User: The target is the molybdopterin synthase sulfur carrier subunit from Acidobacteriota.

Target sequence: MLMRIKIPPPLRKFTGGLETVEVSAGNLNELFEALEGQFSGIKEGLANPDGTPKRFINIYVNDEDIRFLGGAGYAFREGDEILLIPAIAGGSGPSTALPSTSLRDGERSRTVRACGGPPARVRLL

Starting binder: PHLSRRDMRRLVDAALDVVDKGGSKAAKERMLALFREIVRDIWTQEKEDKFEAVYEASAVHYRGALRRGKSEATARRILREVFEEQMRILMQ

Folding the sequences together gives this model.
């Protein structure tokens, strides 16, 4: 599946400064391999040796946290837009930091984490 | 330096300006310049990269709220809340 990937600033040294790149991949592991094939060295900043994403990288697909879409089991679709966001403190991104009273699709998410690993099923509106 | 309530509000307003202008490079650069001014004594490239990540995460939640049919006012409130909490973590 052809997709657009927004590259975070610390990794743009591997893309020659490109902020957005296009790759073809069917799942998350294939995405990391496709990026490495185009941009030598970039996978070490994104993934562990076992192919799982580093805990300090949050991944959004069309503005939705991939963990709510099935994580490593998510099958990419044509035209998906991928955003890679470095975590601020300890591998959990803002998707897990601060729900307010906000709702997602008509419900309110209640789990709050200031930092740390990704919480299951945390959502913001 | 610590992040005063006034400086937080200035940064939130700059982040809102970036989303209002569709993520334009010029608006983002103005936001980054404000960040550098506020944290000038402790600025590092690493801290700025993390600040940009704070903005991007806040913007993704803003856009996600709009995609789910929430009002502009709700989306802006969500951006502010995500931004402020992540900034407090960054500035600890």
């Amino acid at each position: 599946m052809l997709m657009r990937i927004k590259i975070p600033p610390p990794l743009r040294k591997f893309t020659g400064g490109l902020e957005t790149v296009e790759v073809s991949a069917g799942n998350l592991n294939e995405l990391f391999e496709a990026l490495e094939g185009q941009f030598s060295g970039i996978k070490e900043g994104l993934a562990n040796p076992d192919g799982t994403p580093k805990r300090f990288i949050n991944i959004y697909v069309n503005d939705e946290d991939i963990r709510f879409l099935g994580g490593a089991g998510y099958a990419f679709r044509e035209g998906d837009e991928i955003l890679l966001i470095p975590a601020i403190a300890g591998g959990s991104g803002p998707s897990t930091a601060l729900p307010s009273t906000s709702l997602r699709d008509g419900e309110r998410s209640r789990t709050v984490r200031a930092c740390g690993g990704p919480p299951a099923r945390v959502r913001l509106l | 330096p610590h992040l005063s309530r006034r400086d937080m509000r200035r940064l939130v307003d700059a982040a809102l300006d970036v989303v209002d202008k569709g993520g334009s490079k010029a608006a983002k650069e103005r936001m980054l310049a404000l960040f550098r001014e506020i944290v000038r004594d402790i600025w590092t490239q690493e801290k700025e990269d993390k600040f940009e990540a704070v903005y991007e995460a806040s913007a993704v939640h803003y856009r996600g709220a709009l995609r789910r049919g929430k009002s502009e006012a709700t989306a802006r409130r969500i951006l502010r809340e995500v931004f402020e909490e992540q900034m407090r973590i960054l500035m600890q």

Advisor: Every structure and binding outcome here is computed rather than measured.

User: The first candidate changes binder Asp49 to Gly and Ile78 to Leu. Asp49 rests on target Pro10, and Ile78 grazes target Ser102. What happens?

Advisor: Predicted affinity is lower, so the starting design remains the running best. The binder shifts, Leu78 meets target Pro118, and Gly49 has no lasting contact. Binder His61 also leaves target Tyr60, and these losses may outweigh the gain.

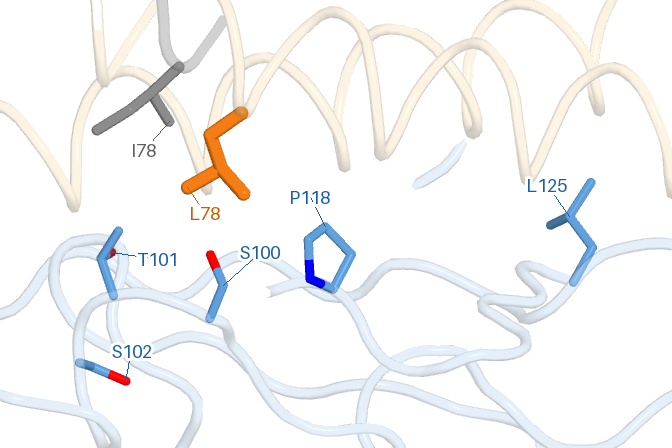
Ile78 to Leu near target Ser102 and Pro118, with the old side chain gray, the new one orange and target residues blue. In every panel, a dashed line is a polar contact in that particular model; a bond that most other predictions lack is treated as absent in the text.

User: What about Lys28 to Arg with Glu85 to Leu? Lys28 sits near the similarly charged target Lys6, and Glu85 brushes target Ala97.

Advisor: The pair is predicted to be neutral and is not kept. Arg28 lies near target Lys6 and Arg12, so any repulsion probably persists, while Leu85 finds no partner.

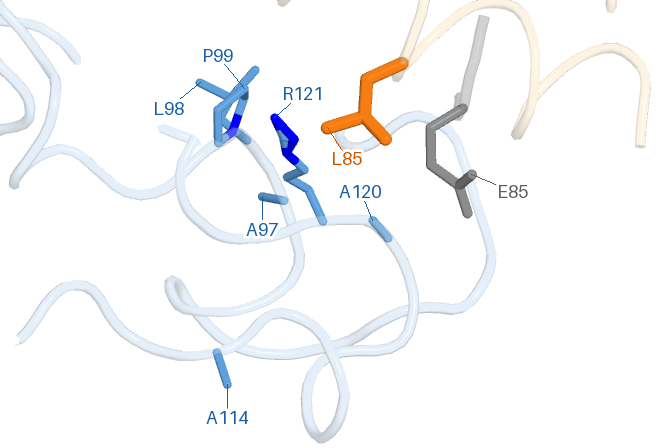
Glu85 to Leu near target Ala97 and Leu98.

User: And Glu56 to Ile with Ile89 to Thr? Glu56 forms a salt bridge with target Lys6 and touches target Ile85, while Ile89 contacts target Ala89.

Advisor: This is predicted to be strongly deleterious. No reliable pose emerges, possibly because a charge pair and a hydrophobic contact are disrupted together.

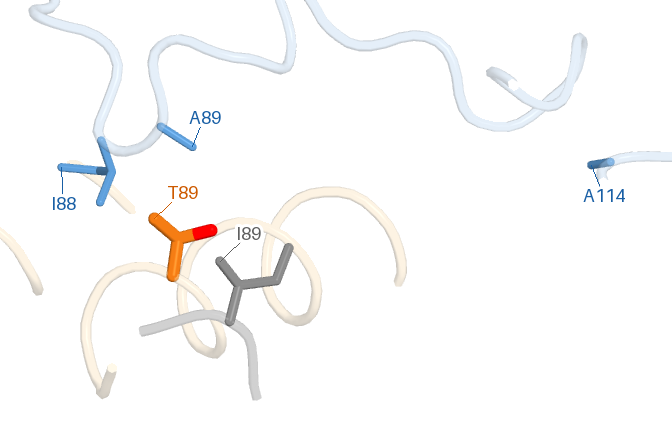
Ile89 to Thr beside target Ile88 and Ala89.

User: In helix 3, Ala57 lies against target Ile85, and Val60 against target Tyr60, Asp63 and Leu83. How do Ala57 to Gly and Val60 to Leu fare?

Advisor: The candidate is far less likely to bind, by the model, and cannot be placed with confidence. Glycine may loosen the helix, or leucine may fit poorly.

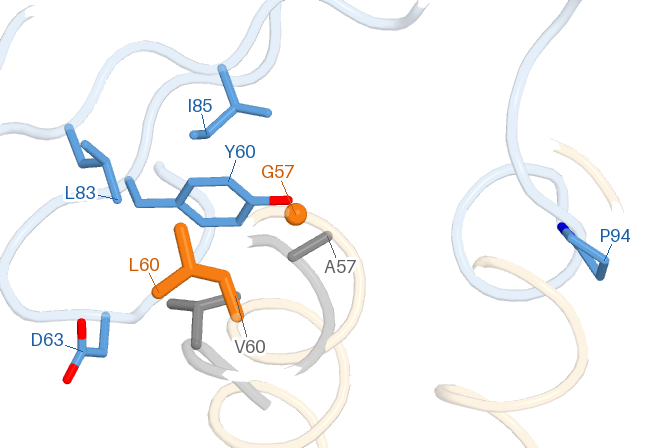
Val60 to Leu and Ala57 to Gly facing target Tyr60, Asp63, Leu83 and Ile85.

User: Next come Arg63 to Asn, Gly64 to Ala and Lys70 to Arg. Arg63 pairs with target Asp63, which Gly64 skims, and the loop residue Lys70 grazes target Gly106.

Advisor: They come out far behind in the prediction, with no dependable pose. Removing a positive charge opposite target Asp63 is a plausible cause.

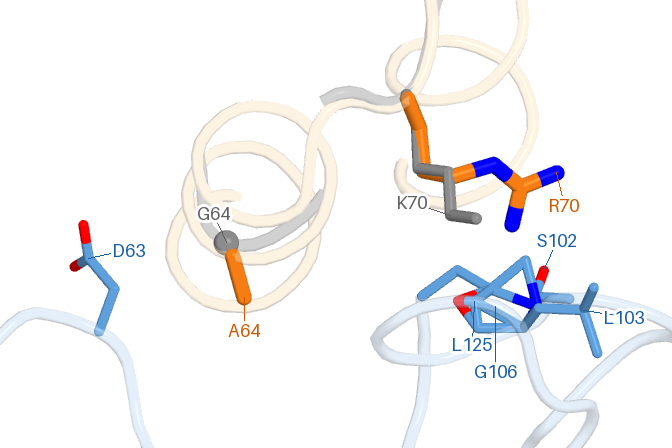
Lys70 to Arg and Gly64 to Ala, overlaid on the earlier pose near target Asp63 and Gly106.

User: What of Ala53 to Asp with Arg68 to Lys? Ala53 lightly touches target Ile85, Pro86 and Ile88, and Arg68 forms a salt bridge with target Glu64.

Advisor: The pair is predicted to improve binding and gives the new running best. In a shifted pose, Asp53 settles against target Pro86, while Lys68 only brushes target Thr101. Closer packing may offset the lost bridge, but neither mutation is tested alone.

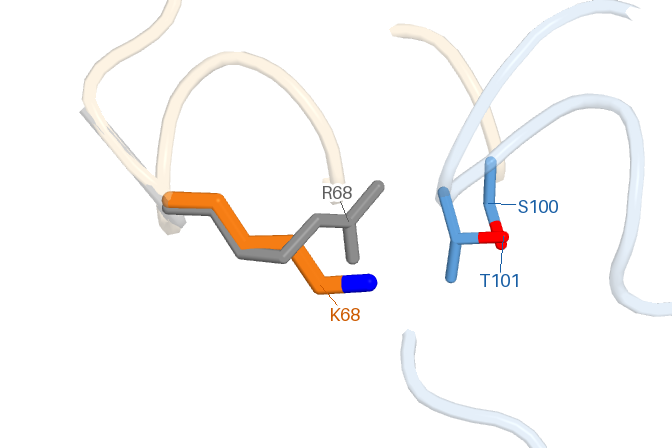
Arg68 to Lys near target Ser100 and Thr101, in the new pose.

User: From there, how about Met8 to Phe and Glu56 to Leu? Met8 is off the interface, and Glu56 still meets target Lys6 and Ile85.

Advisor: They are predicted to impair binding. Phe8 makes no contact, and Leu56 touches target Lys6 without balancing its charge. Both hydrophobic replacements for Glu56 suggest that the acid matters.

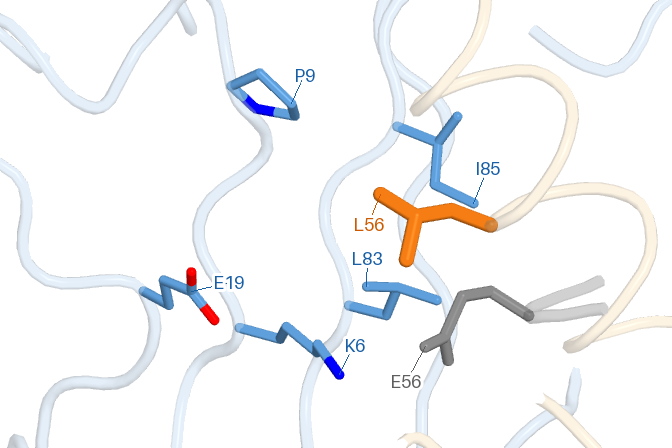
Glu56 to Leu beside target Lys6 and Ile85.

User: Lys50 leans on target Ile88, and Arg77 skims target Leu103. What follows from Lys50 to Phe and Arg77 to Ile?

Advisor: Predicted affinity is much lower, and the pose becomes uncertain. Two positive side chains turn hydrophobic, but the contacts offer no clear explanation.

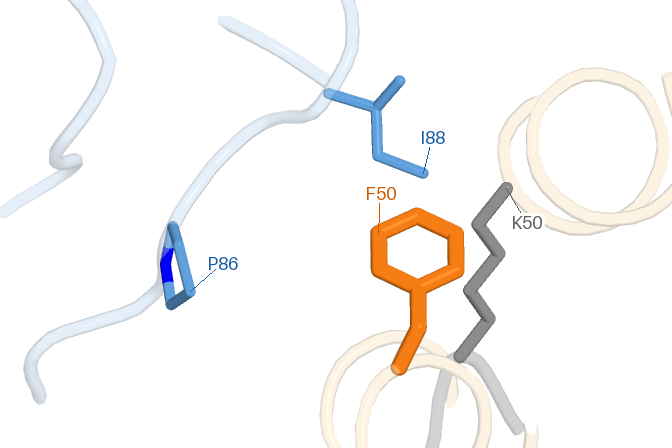
Lys50 to Phe near target Pro86 and Ile88.

User: And Glu52 to Tyr with Val60 to Glu? Glu52 touches target Pro9 and now pairs with target Arg12. Val60 sits among target Tyr60, Asp63 and Leu83.

Advisor: This candidate falls far behind in the prediction and has no convincing pose. It removes a salt bridge and probably puts an acid uncomfortably close to target Asp63.

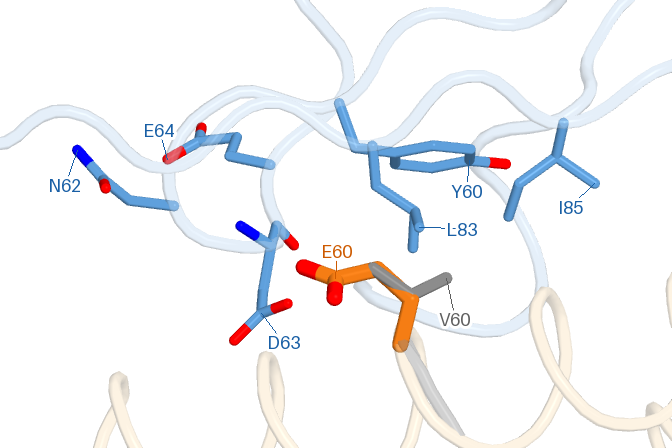
Val60 to Glu, overlaid on the earlier pose near target Tyr60, Asp63 and Leu83.

User: Suppose Glu52 to Tyr comes instead with Arg88 to Ile, at a binder position without stable contacts?

Advisor: That is predicted to be deleterious, though less severely. Tyr52 keeps target Pro9 but loses the bridge to target Arg12, the likely cost, and binder Ile88 remains unengaged. The milder drop hints that Val60 to Glu did harm of its own.

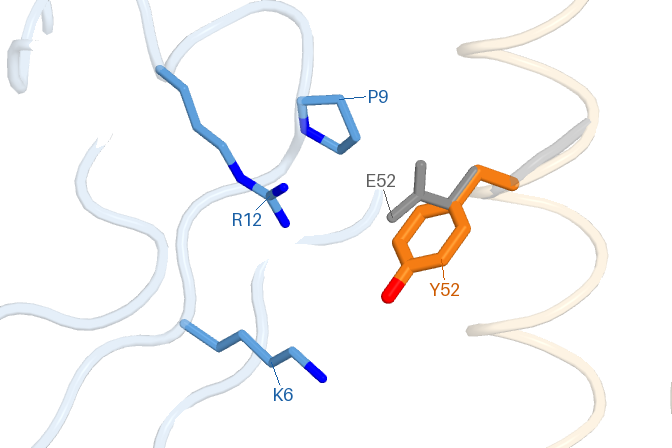
Glu52 to Tyr near target Pro9 and Arg12, in the new pose.

User: What about Glu52 to Trp with His61 to Gln? Glu52 has the same partners, and His61 contacts target Tyr60 and Pro99.

Advisor: Binding is much less likely, by the model. Trp52 holds no contact, and Gln61 only grazes target Tyr60. Binder Ala57 and Arg67 lose their packing against target Ile85 and Asp63, suggesting that helix 3 sits less snugly.

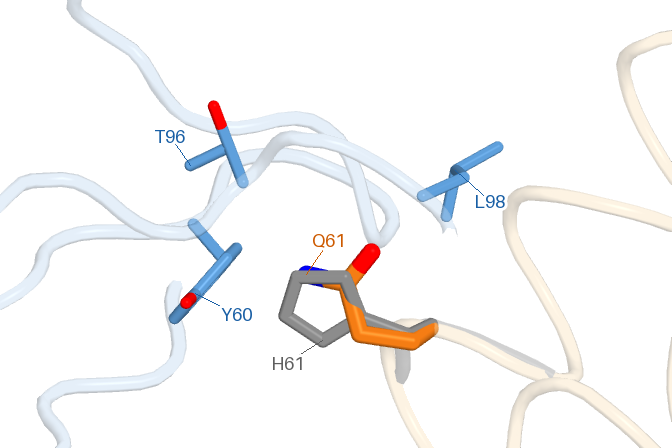
His61 to Gln near target Tyr60 and Leu98, in the new pose.

User: Consider His61 to Met, Arg67 to Ser and Glu85 to Trp. His61 touches target Tyr60 and Pro99, and Glu85 is free. Arg67 hydrogen-bonds to the backbone of target Asn62 and pairs with target Asp63.

Advisor: These are predicted to impair binding severely, leaving no trustworthy pose. Serine lacks arginine's reach and charge, which may explain it, though the other mutations could contribute.

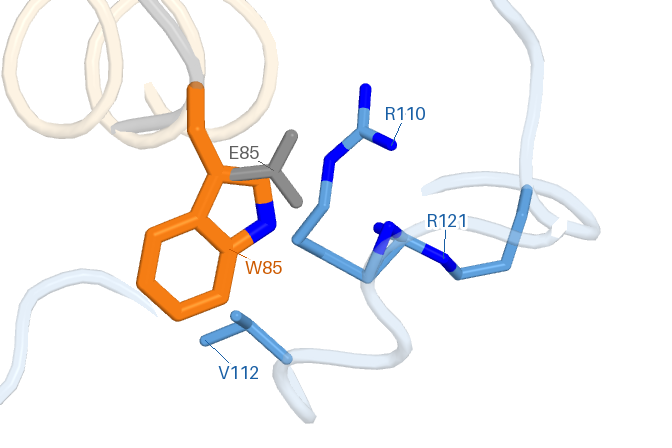
Glu85 to Trp, overlaid on the earlier pose near target Arg110, Val112 and Arg121.

User: How do Lys28 to Tyr and Lys68 to Leu compare? Lys28 lies near target Lys6, and Lys68 just reaches target Thr101.

Advisor: Predicted affinity is far lower, with no settled placement. Such marginal contacts do not account for the drop.

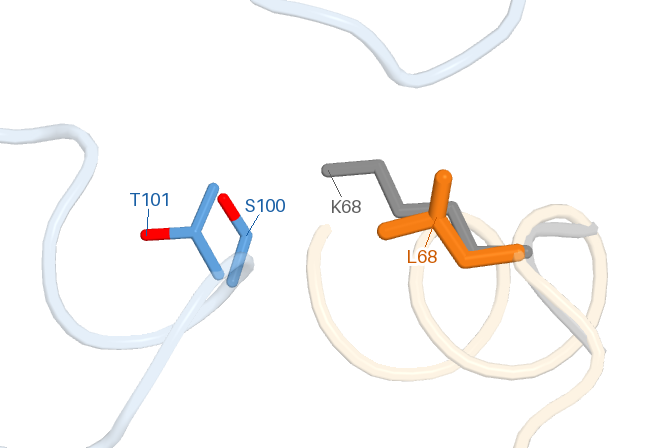
Lys68 to Leu, overlaid on the earlier pose near target Ser100 and Thr101.

User: Next are Ala57 to Leu, Gly64 to His and Val82 to Thr. Ala57 rests on target Ile85, Gly64 skims target Asp63, and Val82 has no regular partner.

Advisor: The trio comes out ahead in the prediction and joins the running best. Leu57 lies against target Tyr60, while His64 hydrogen-bonds to target Glu64 and touches target Leu98. Thr82 stays free. The larger side chains may more than repay the packing lost at target Leu83 and Asn62, though credit cannot be divided.

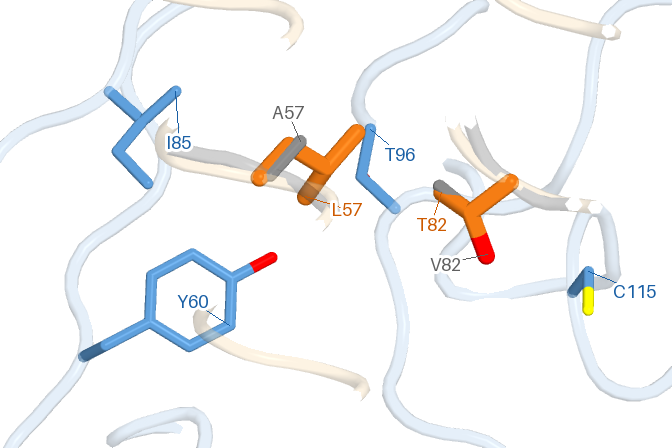
Ala57 to Leu and Val82 to Thr in the new pose, with target Tyr60, Ile85, Thr96 and Cys115.

User: And Arg63 to Lys with Lys68 to Arg? Arg63 pairs with target Asp63, and Lys68 now brushes target Glu64.

Advisor: The swap is predicted to be highly deleterious. Lys63 keeps the bridge and Arg68 gains one to target Asp105, but the binder shifts and His64 loses its hydrogen bond to target Glu64. Geometry appears to matter as well as charge.

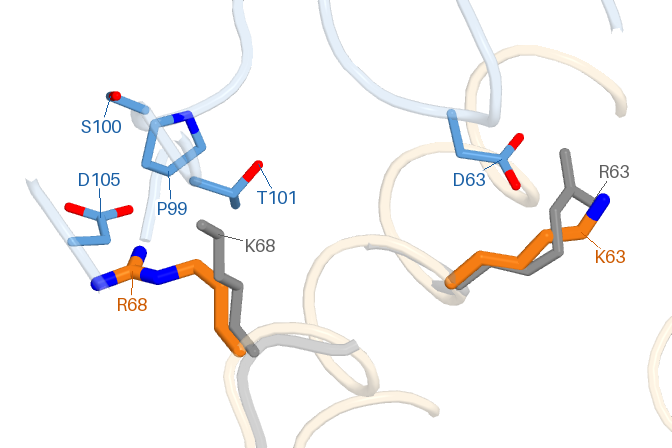
Arg63 to Lys and Lys68 to Arg in the new pose, near target Asp63, Thr101 and Asp105.

User: What about Ala33 to Glu and His61 to Lys? Ala33 is off the interface in helix 2, and His61 now rests on target Leu98.

Advisor: They are predicted to be beneficial, and both are carried forward. Glu33 makes no contact and Lys61 merely grazes target Tyr60, but binder His64 now also presses against target Glu64. The gain may come indirectly from the shifted pose.

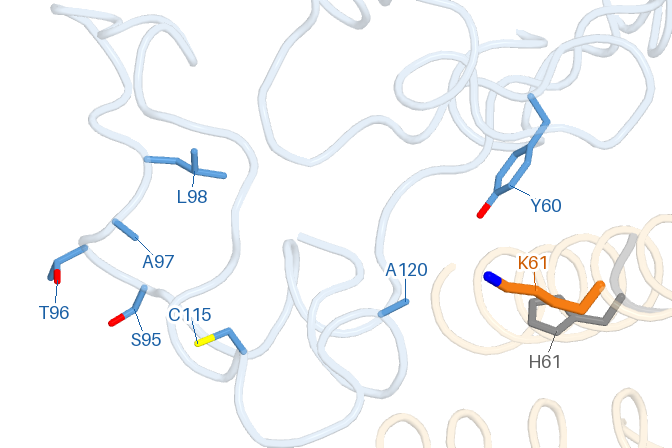
His61 to Lys near target Tyr60 and Leu98.

User: How about Glu52 to Leu with Val60 to Ile? Glu52 meets target Pro9 and Arg12, close to the acidic target Glu19. Val60 touches target Tyr60 and Asp63.

Advisor: Predicted affinity is sharply lower. Ile60 adds contacts with target Leu83 and Ile85, while Leu52 retains only target Pro9. Losing the Arg12 bridge fits every Glu52 replacement, though isoleucine may share the blame.

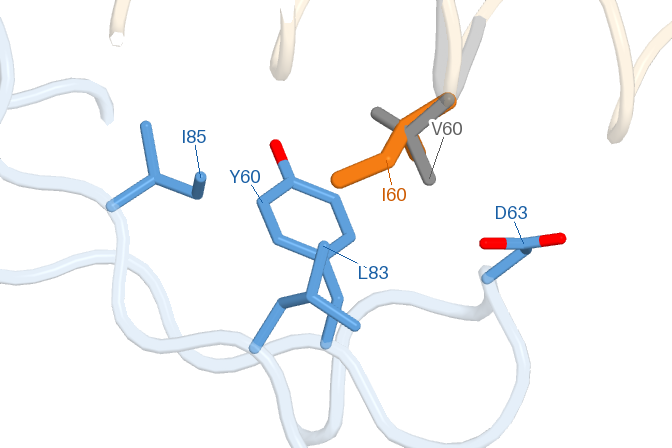
Val60 to Ile in the new pose, among target Tyr60, Asp63, Leu83 and Ile85.

User: And Asp7 to Asn with Arg80 to Lys, where neither residue steadily contacts the target?

Advisor: The prediction is essentially unchanged, so the running best stands. Both replacements also stay off the interface, which probably explains it.

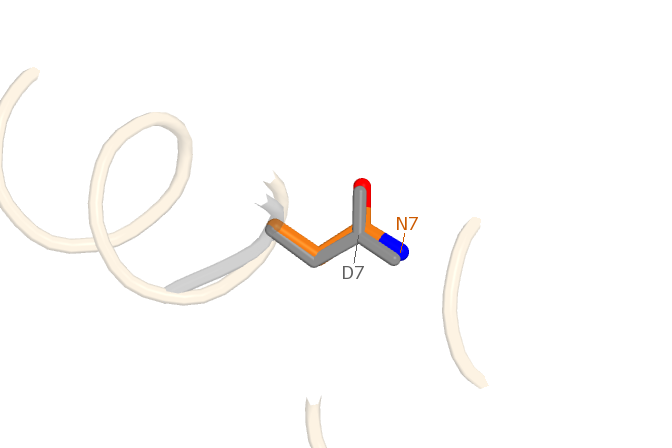
Asp7 to Asn in the new pose, with no target residue close enough to draw.

User: Which design is best overall?

Advisor: It carries Ala33 to Glu, Ala53 to Asp, Ala57 to Leu, His61 to Lys, Gly64 to His, Arg68 to Lys and Val82 to Thr. Its predicted affinity is far higher than the starting design's, and its interface is confidently modelled.

Best design: PHLSRRDMRRLVDAALDVVDKGGSKAAKERMLELFREIVRDIWTQEKEDKFEDVYELSAVKYRHALRKGKSEATARRILRETFEEQMRILMQ

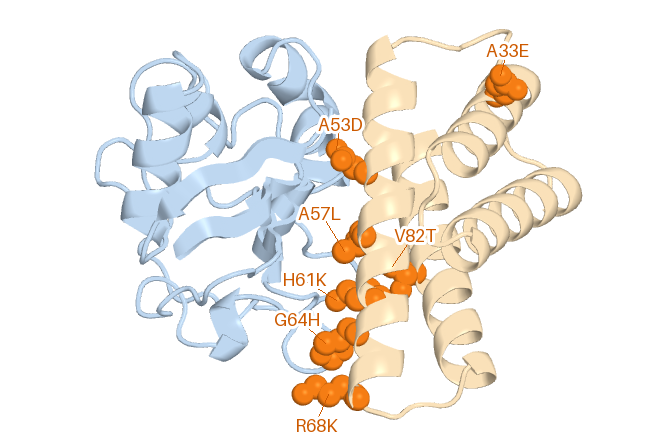
The whole complex, with the target pale blue, the binder pale orange and mutated side chains as orange spheres.

User: What does this target want from a binder?

Advisor: The predictions favor an interface carried by helix 3, with charges matched at each end. At one end, acidic Glu52 and Glu56 pair with target Arg12 and Lys6, and Asp53 rests on target Pro86. At the other, basic Arg63 and Arg67 engage target Asp63, while His64 hydrogen-bonds to target Glu64 and Lys68 forms a salt bridge with it.

Between them, the predictions favor hydrophobic Leu57 and compact Val60 against target Tyr60. Binder Val54, along with Ile89 and Leu90 from helix 4, covers target Ile88.

They disfavor hydrophobic replacements for Glu52 or Glu56, shorter side chains at Arg63 or Arg67, and larger or acidic ones at Val60. Because the mutations come in groups, each preference is an inference.